# Tuning a nanobody against YjcQ

The target is the YjcQ protein of Paenibacillus, or possibly one domain of it. The binder is a 119-residue nanobody, numbered sequentially along its chain rather than by an antibody scheme.

Target sequence: MRVGYSILKEIHNNEFTPEAKDYGLEDHEFIRMVKLLEKKGYLENILIVGDFFSLKQTKLTIKGIHFLAEHSDLDIHYPTSRSERIAWIQEDKRMYSNGAE

Starting design: QVQLVESGGGLVQPGGSLRLSCAASGFLLKYFDLYWVRQAPGKGPEWLSHMEPKTGDTKYTDSVKGRFTISRDNAKNTLYLQMNSLKPDDTAVYYCVADLVVLKGLEYWGQGTQVTVSS

Structure prediction before any mutation:
């Protein structure tokens, strides 16, 4: 959920184009996540031509905006620095490892 | 396709009442911070009332507290401002505003509706 939230937010804010390395993902994992967000109807204008992949023209749909609004509690600790996103994502996984998982 | 449309403005005598409506299309009001803002001739904007999206909690500026009431009908996707005990100083163009603070620059405004309080 946090990875999807961050991808949508950064596409909208458009200060940089989110990449797999921002989330500690391999390229194929990142592309799969982006396609899932498109299938859910949150993104439009994803470019795939052969093995070329680009988010430069990608925009959020109204459904994507509503998704971010619905989960806006995630934004409370959202990092201001691009390099801190991995730690923010891993914070969620640490909660589940505290003796229940 | 996103739109806010105010209505219900007009000419009213001092002490009278009006109810302003703000109909939203293309998005759901329930997700946004909602405001009523007015601008009198030759003055800056005055932010009158706020409604929080999740709790529905409301706040008012002192100049309208007790006289104006903000409310929302999620089924009709419409925001309201009930205005009672109107004074000449309430004469202004009234705007509804929907703001989603987690996204840069995502703020929707209506076109405004004129309210004139005069004898």
């Amino acid at each position: 959920m946090r990875v999807g939230y961050s991808i949508l937010k950064e596409i909208h804010n458009n200060e940089f184009t989110p990449e797999a390395k921002d989330y500690g993902l391999e390229d194929h994992e990142f592309i799969r996540m982006v396609k899932l967000l498109e299938k859910k109807g949150y993104l439009e204008n994803i470019l795939i031509v052969g093995d070329f992949f680009s988010l430069k023209q990608t925009k959020l749909t109204i459904k994507g905006i509503h998704f971010l609004a619905e989960h806006s509690d995630l934004d409370i600790h959202y990092p201001t620095s691009r390099s801190e996103r991995i730690a923010w994502i891993q914070e969620d996984k640490r909660m589940y490892s505290n003796g229940a998982e | 396709q996103v739109q806010l449309v105010e209505s219900g403005g007009g000419l009213v005598q001092p002490g009278g009442s009006l109810r302003l409506s703000c109909a939203a299309s293309g998005f759901l009001l329930k997700y946004f911070d909602l405001y009523w803002v007015r601008q009198a001739p030759g003055k800056g904007p005055e932010w009158l009332s706020h409604m929080e999206p999740k709790t529905g909690d409301t706040k008012y500026t002192d100049s309208v507290k007790g006289r104006f009431t903000i409310s929302r009908d999620n089924a009709k996707n419409t925001l309201y401002l009930q205005m009672n005990s109107l004074k000449p100083d309430d004469t202004a163009v009234y705007y509804c505003v929907a703001d989603l603070v987690v996204l840069k620059g995502l703020e929707y405004w209506g076109q405004g509706t004129q309210v004139t309080v005069s004898s």

All structures and outcomes here are computed, not measured, and real binding may differ.

The starting design meets a mostly helical surface with two loops. In CDR1, Leu28 and Tyr31 lie against the target's His66, with Tyr31 extending to Ala69 and Glu70. In CDR3, Leu100, Val102, Leu103 and Leu106 supply nonpolar contacts, while Lys104 forms a salt bridge with the target's Glu15.

Each variant edits the incumbent, the best binder so far, and is compared with it.

## Variant 1

The edits are Gly26 to Pro in CDR1 and Val102 to Ile in CDR3. Gly26 only grazes the target's Ile62. Val102 touches the target's Asp75 and hydrogen-bonds through its backbone to Lys9.

Predicted binding improves, and this variant becomes the incumbent. Pro26 rests against Ile62, while Ile102 keeps valine's contacts and adds the target's Leu68 and Ser72. Both edits add nonpolar surface, which probably tightens the fit.

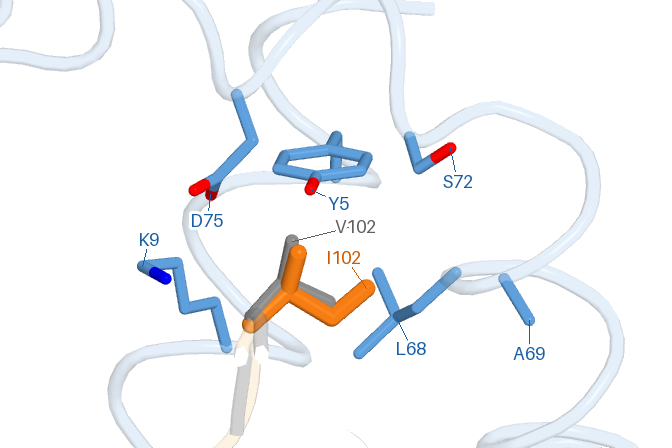
Val102 to Ile near the target's Lys9, Leu68, Ser72 and Asp75, with the old side chain gray, the new one orange and target residues blue. Dashes in these pictures mark polar contacts in a single prediction; some don't hold up in repeat predictions, and the text doesn't count them.

## Variant 2

In CDR3, Leu103 goes to Tyr and Tyr108 to Ile. Leu103 nestles among the target's Lys9, His12, Ile65 and Leu68, while Tyr108 skims Ile62 and Ile65.

The interaction with the target is predicted to suffer badly, and no reliable pose emerges. Since Tyr108 is peripheral, the likelier cause is a bulky ring crowding leucine's site.

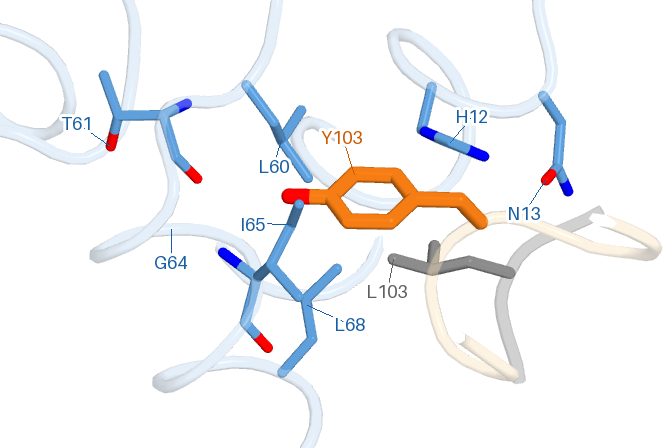
Leu103 to Tyr, overlaid on the incumbent's pose, near the target's His12, Ile65 and Leu68.

## Variant 3

Pro26, which contacts the target's Ile62, reverts to Gly. Asp99, a CDR3 residue with no lasting target contact, goes to Arg.

The pair has about no net effect on predicted binding, so the incumbent stays. Gly26 again only brushes Ile62, and Arg99 finds no steady partner. This suggests that Ile102 supplied most of the earlier gain, unless Arg99 is offsetting the loss of proline.

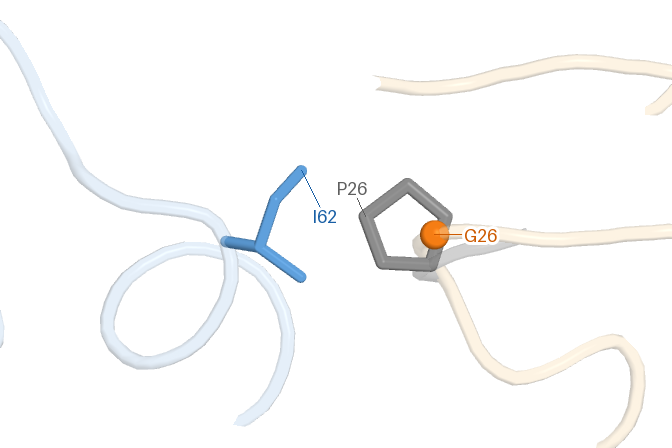
Pro26 to Gly beside the target's Ile62.

## Variant 4

Ile102 goes to Asp and Leu103 to Asn. Both original residues touch the target's Lys9 and Leu68, and Ile102 also reaches Ser72 and Asp75.

Predicted binding worsens sharply, with no dependable placement of the binder. Polar groups are costly to bury, and Asp102 would also bring negative charge close to the target's Asp75.

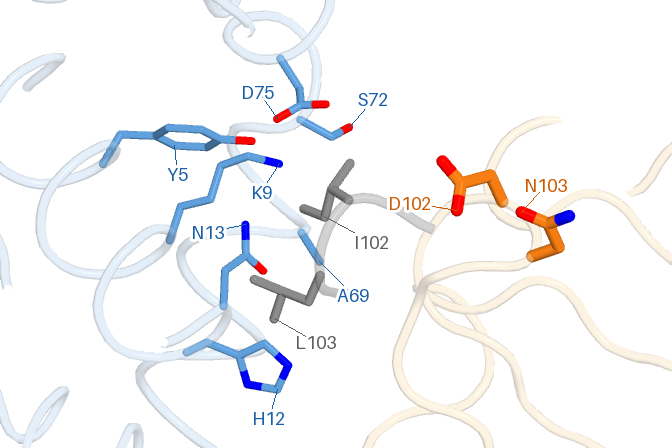
Ile102 to Asp and Leu103 to Asn, overlaid on the incumbent's pose, near the target's Lys9, His12 and Asp75.

## Variant 5

In CDR1, Tyr31 goes to Trp and Phe32 to Tyr. Tyr31 lies along the target's His66, Ala69 and Glu70, and in the incumbent it hydrogen-bonds to Glu70. Phe32 scarcely reaches the target's Ile65.

The modelled interaction suffers greatly, and the pose becomes uncertain. Tryptophan may be unable to reproduce tyrosine's fit and hydrogen bond, though the new hydroxyl at 32 could also disturb the loop.

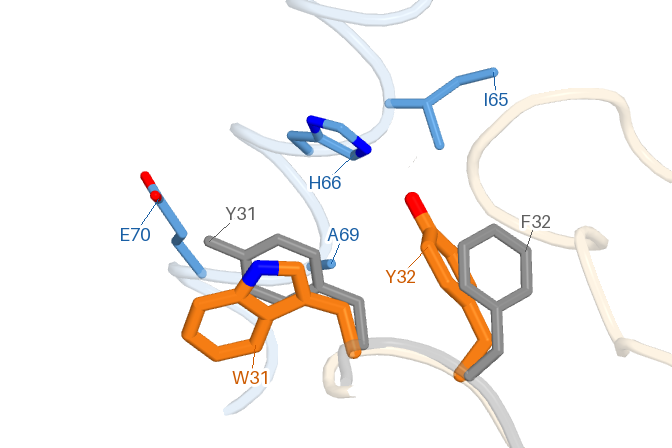
Tyr31 to Trp and Phe32 to Tyr, overlaid on the incumbent's pose, near the target's Ile65, His66, Ala69 and Glu70.

## Variant 6

Leu28 goes to Ile and Leu103 to Thr. Leu28 leans on the target's His66 and makes a backbone hydrogen bond to it. Leu103 sits between the target's His12 and Leu68.

The prediction is strongly unfavorable, with no settled binding mode. Threonine is probably too short and polar for leucine's site, and both replacements branch closer to the backbone, which may alter loop shape.

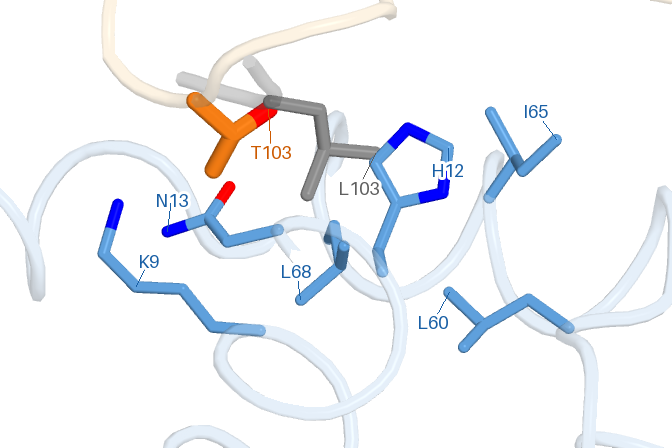
Leu103 to Thr among the target's Lys9, His12, Ile65 and Leu68.

## Variant 7

Tyr31, hydrogen-bonded to the target's Glu70, goes to Phe. Ile102, against the target's Leu68, Ser72 and Asp75, goes to Gly.

Predicted binding drops steeply, and the binder cannot be placed with confidence. Phenylalanine lacks the hydroxyl, while glycine removes a whole side chain and loosens CDR3. Either loss could be responsible.

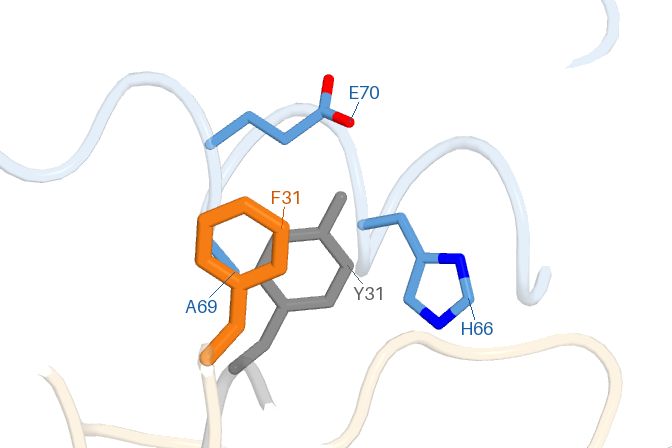
Tyr31 to Phe near the target's His66, Ala69 and Glu70.

## Variant 8

In CDR3, Ile102 goes to Leu and Leu106 to Gln. Ile102 meets the target's Leu68, Ser72 and Asp75, and Leu106 now covers its His12 and Ile65.

The interaction is expected to suffer heavily, and no convincing pose remains. Glutamine would put a polar amide against Ile65. Leucine keeps the nonpolar character of 102 but moves its branch point, which may also matter.

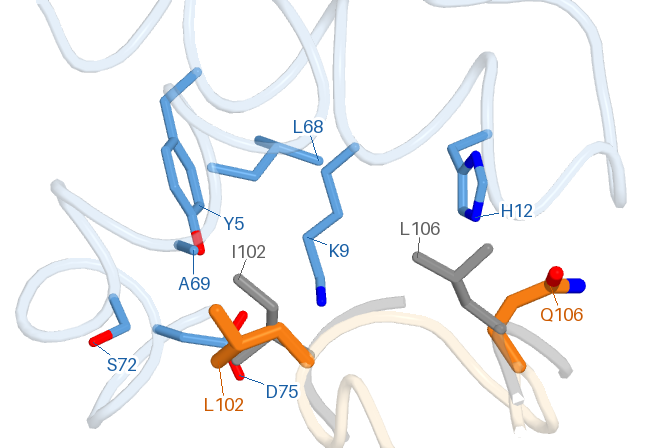
Ile102 to Leu and Leu106 to Gln near the target's Lys9, His12, Leu68 and Asp75.

## Variant 9

Pro26, beside the target's Ile62, goes to Asp. Ile102, beside the target's Leu68, goes to Gln.

The computed effect is highly unfavorable, leaving the binder's position unresolved. Both edits set polar groups against nonpolar partners. Position 26 has already accepted glycine, so suspicion leans toward Gln102.

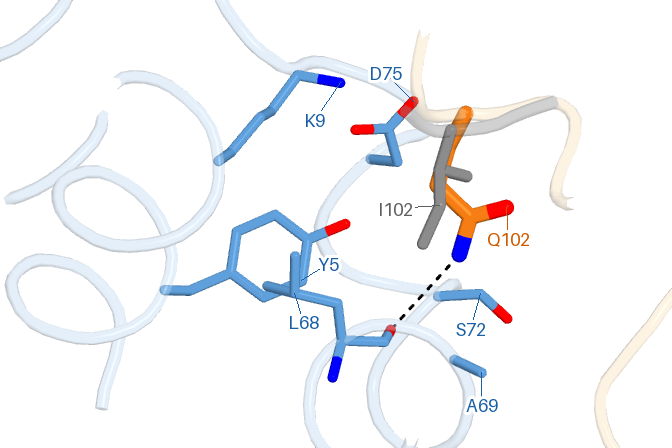
Ile102 to Gln near the target's Lys9, Leu68, Ser72 and Asp75.

## Variant 10

Leu28, on the target's His66, goes to Phe. Leu103, next to the target's Ile65 and Leu68, goes to Tyr.

Predicted binding is far worse, without a trustworthy pose. Tyr103 has now fared poorly alongside two different edits, strengthening the inference that its ring does not fit. The effect of Phe28 cannot be separated out.

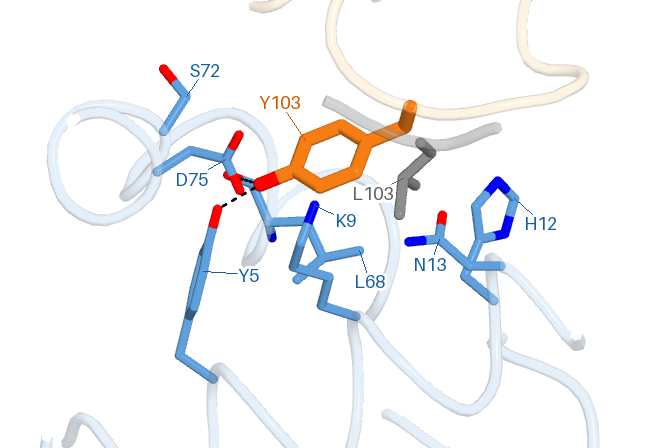
Leu103 to Tyr near the target's Lys9, His12, Asn13 and Leu68.

## Variant 11

In CDR3, Asp99 goes to Lys and Val101 to Pro. Neither original residue makes steady contact with the target.

The predicted interaction benefits, and this variant becomes the incumbent, keeping Pro26 and Ile102 as well. The new residues form no persistent target contacts either, so contacts do not explain the gain. Proline may hold the loop in its bound shape, or lysine's charge may suit the target's acidic residues at a distance.

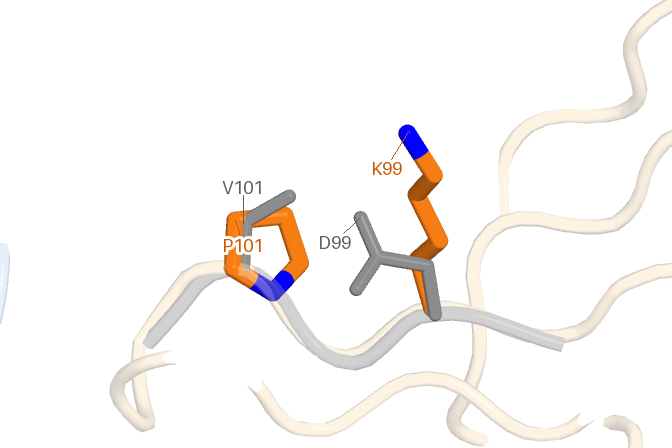
Asp99 to Lys and Val101 to Pro, with no target residue close enough to be drawn.

## Variant 12

Tyr31 goes to Ser and Leu103 to Met. Tyr31 spans the target's His66, Ala69 and Glu70, while Leu103 contacts its Lys9, His12, Ile65 and Leu68.

The modelled result is very unfavorable, and the docking is unreliable. Serine gives up the ring and is probably too short to reach Glu70. Methionine is nonpolar but more flexible than leucine, and may add to the loss.

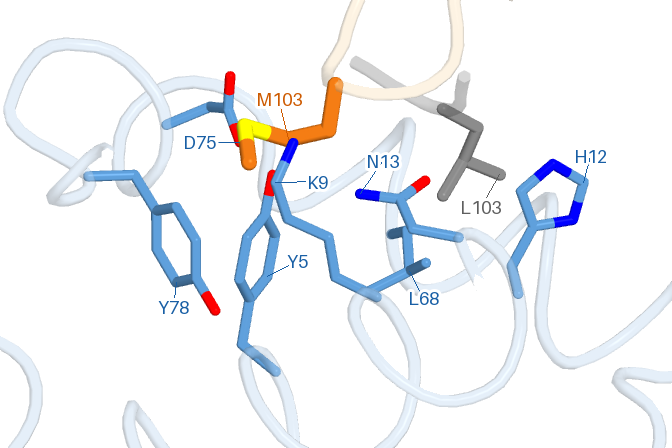
Leu103 to Met, overlaid on the incumbent's pose, near the target's Lys9, His12 and Leu68.

## Variant 13

In CDR1, Pro26 goes to Lys and Leu28 to Val. The original residues rest on the target's Ile62 and His66, respectively.

Predicted binding worsens, though the binder still docks. Val28 keeps the contact and backbone hydrogen bond with His66. Lys26 hardly meets Ile62, which the binder's Val2 now touches. A looser fit at 26 or the shorter side chain at 28 may account for the decline.

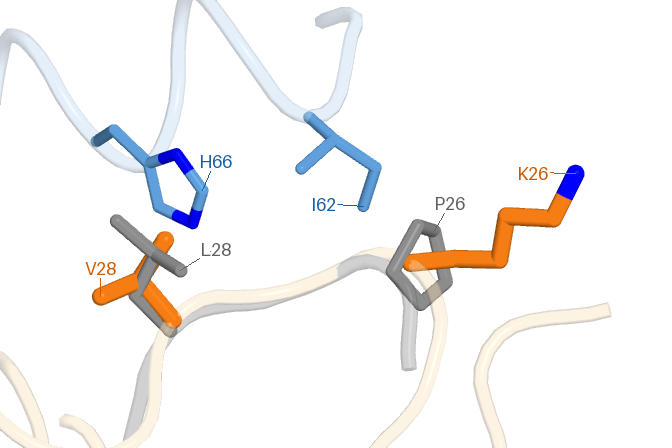
Pro26 to Lys and Leu28 to Val near the target's Ile62 and His66.

## Variant 14

Ile102, against the target's Leu68, Ser72 and Asp75, goes to Gly, and Lys104 goes to Arg. Lys104 pairs with the target's Glu15 and hydrogen-bonds through its backbone to His12 and Asn13.

The interaction is predicted to suffer severely, with no well-defined pose. Arginine preserves the positive charge, so the missing side chain at 102 is the more plausible cause, although arginine's larger tip could contribute.

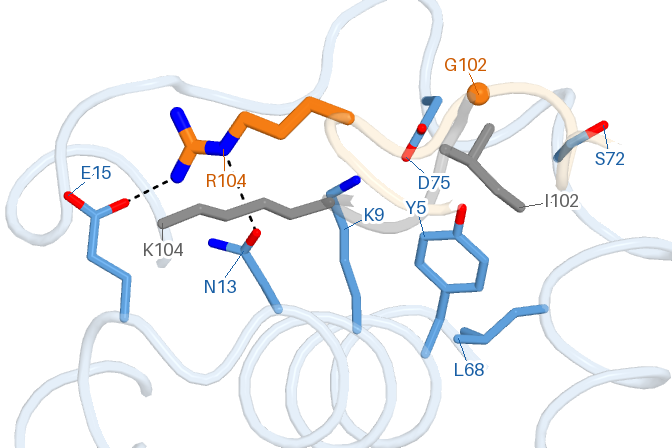
Ile102 to Gly and Lys104 to Arg near the target's Lys9, Asn13, Glu15 and Leu68.

## Variant 15

Leu28, on the target's His66, goes to Gly. Lys54 in CDR2 goes to Thr; in the incumbent this lysine hydrogen-bonds to the target's Ser72 and forms a salt bridge with Asp73.

The prediction is deeply unfavorable, and the binder finds no clear seat. Glycine leaves no side chain to cover His66, and threonine has neither lysine's reach nor its charge. Both losses may count.

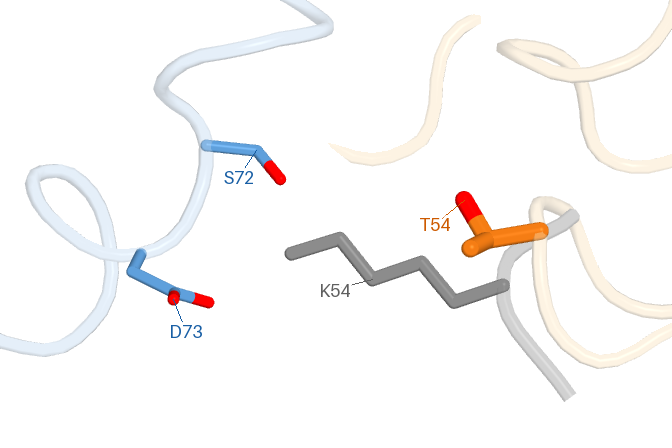
Lys54 to Thr, overlaid on the incumbent's pose, near the target's Ser72 and Asp73.

## Variant 16

Tyr31 and Leu103 each go to Asn. Tyr31 lies over the target's His66, Ala69 and Glu70, and Leu103 tucks against its Ile65 and Leu68.

Predicted binding falls a long way, and no credible pose appears. Small polar amides probably cannot replace the surface these residues bury in both loops.

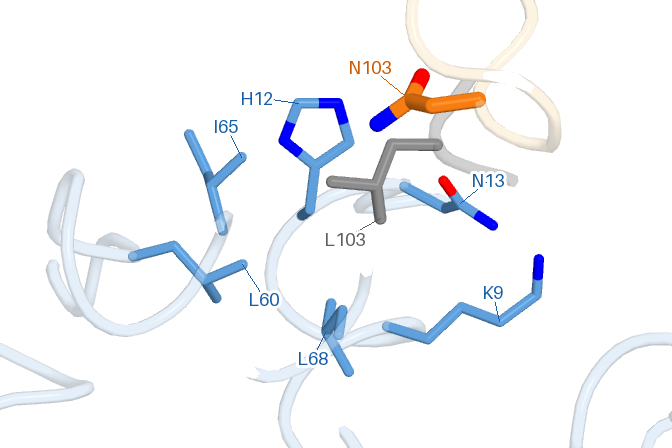
Leu103 to Asn, overlaid on the incumbent's pose, among the target's Lys9, His12, Ile65 and Leu68.

## The final design

The best design is variant 11, carrying Gly26 to Pro, Asp99 to Lys, Val101 to Pro and Val102 to Ile. It is predicted to bind far better than the starting design, and its interface is modelled with confidence.

Final sequence: QVQLVESGGGLVQPGGSLRLSCAASPFLLKYFDLYWVRQAPGKGPEWLSHMEPKTGDTKYTDSVKGRFTISRDNAKNTLYLQMNSLKPDDTAVYYCVAKLPILKGLEYWGQGTQVTVSS

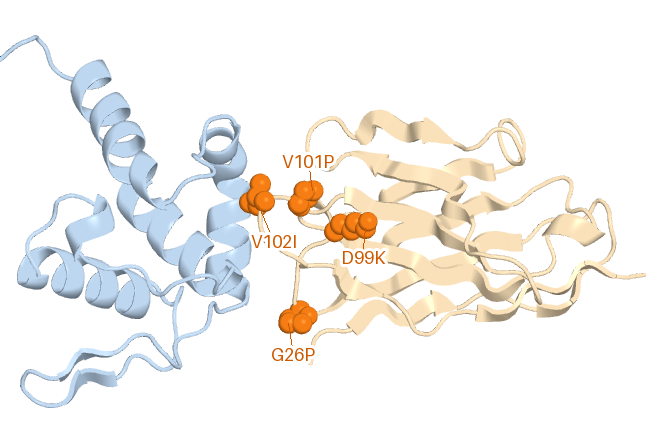
The final complex, with the target pale blue, the binder pale orange and side chains that differ from the start as orange spheres.

## What this target wants

The predictions favor an aliphatic core in CDR3: Leu103 among the target's Lys9, His12, Ile65 and Leu68, Ile102 against Leu68, Ser72 and Asp75, and Leu100 and Leu106 alongside. Lys99 with Pro101 helps without steady target contact.

In CDR1, they favor Leu28 on the target's His66 and Tyr31 hydrogen-bonded to Glu70. Pro26 and Phe27 cover the target's Ile62, though the proline seems less essential. Around this core, the binder's Lys54 and Lys104 supply positive charge to the target's Asp73 and Glu15.

Because edits came in pairs, individual requirements remain inferences. Still, the predictions argue against polar residues at 102, 103 or 106, glycine at 28 or 102, tyrosine at 103, and giving up Tyr31. Every variant that replaced Leu103 or Tyr31 scored far below the incumbent in predicted binding, so these are the first residues to preserve.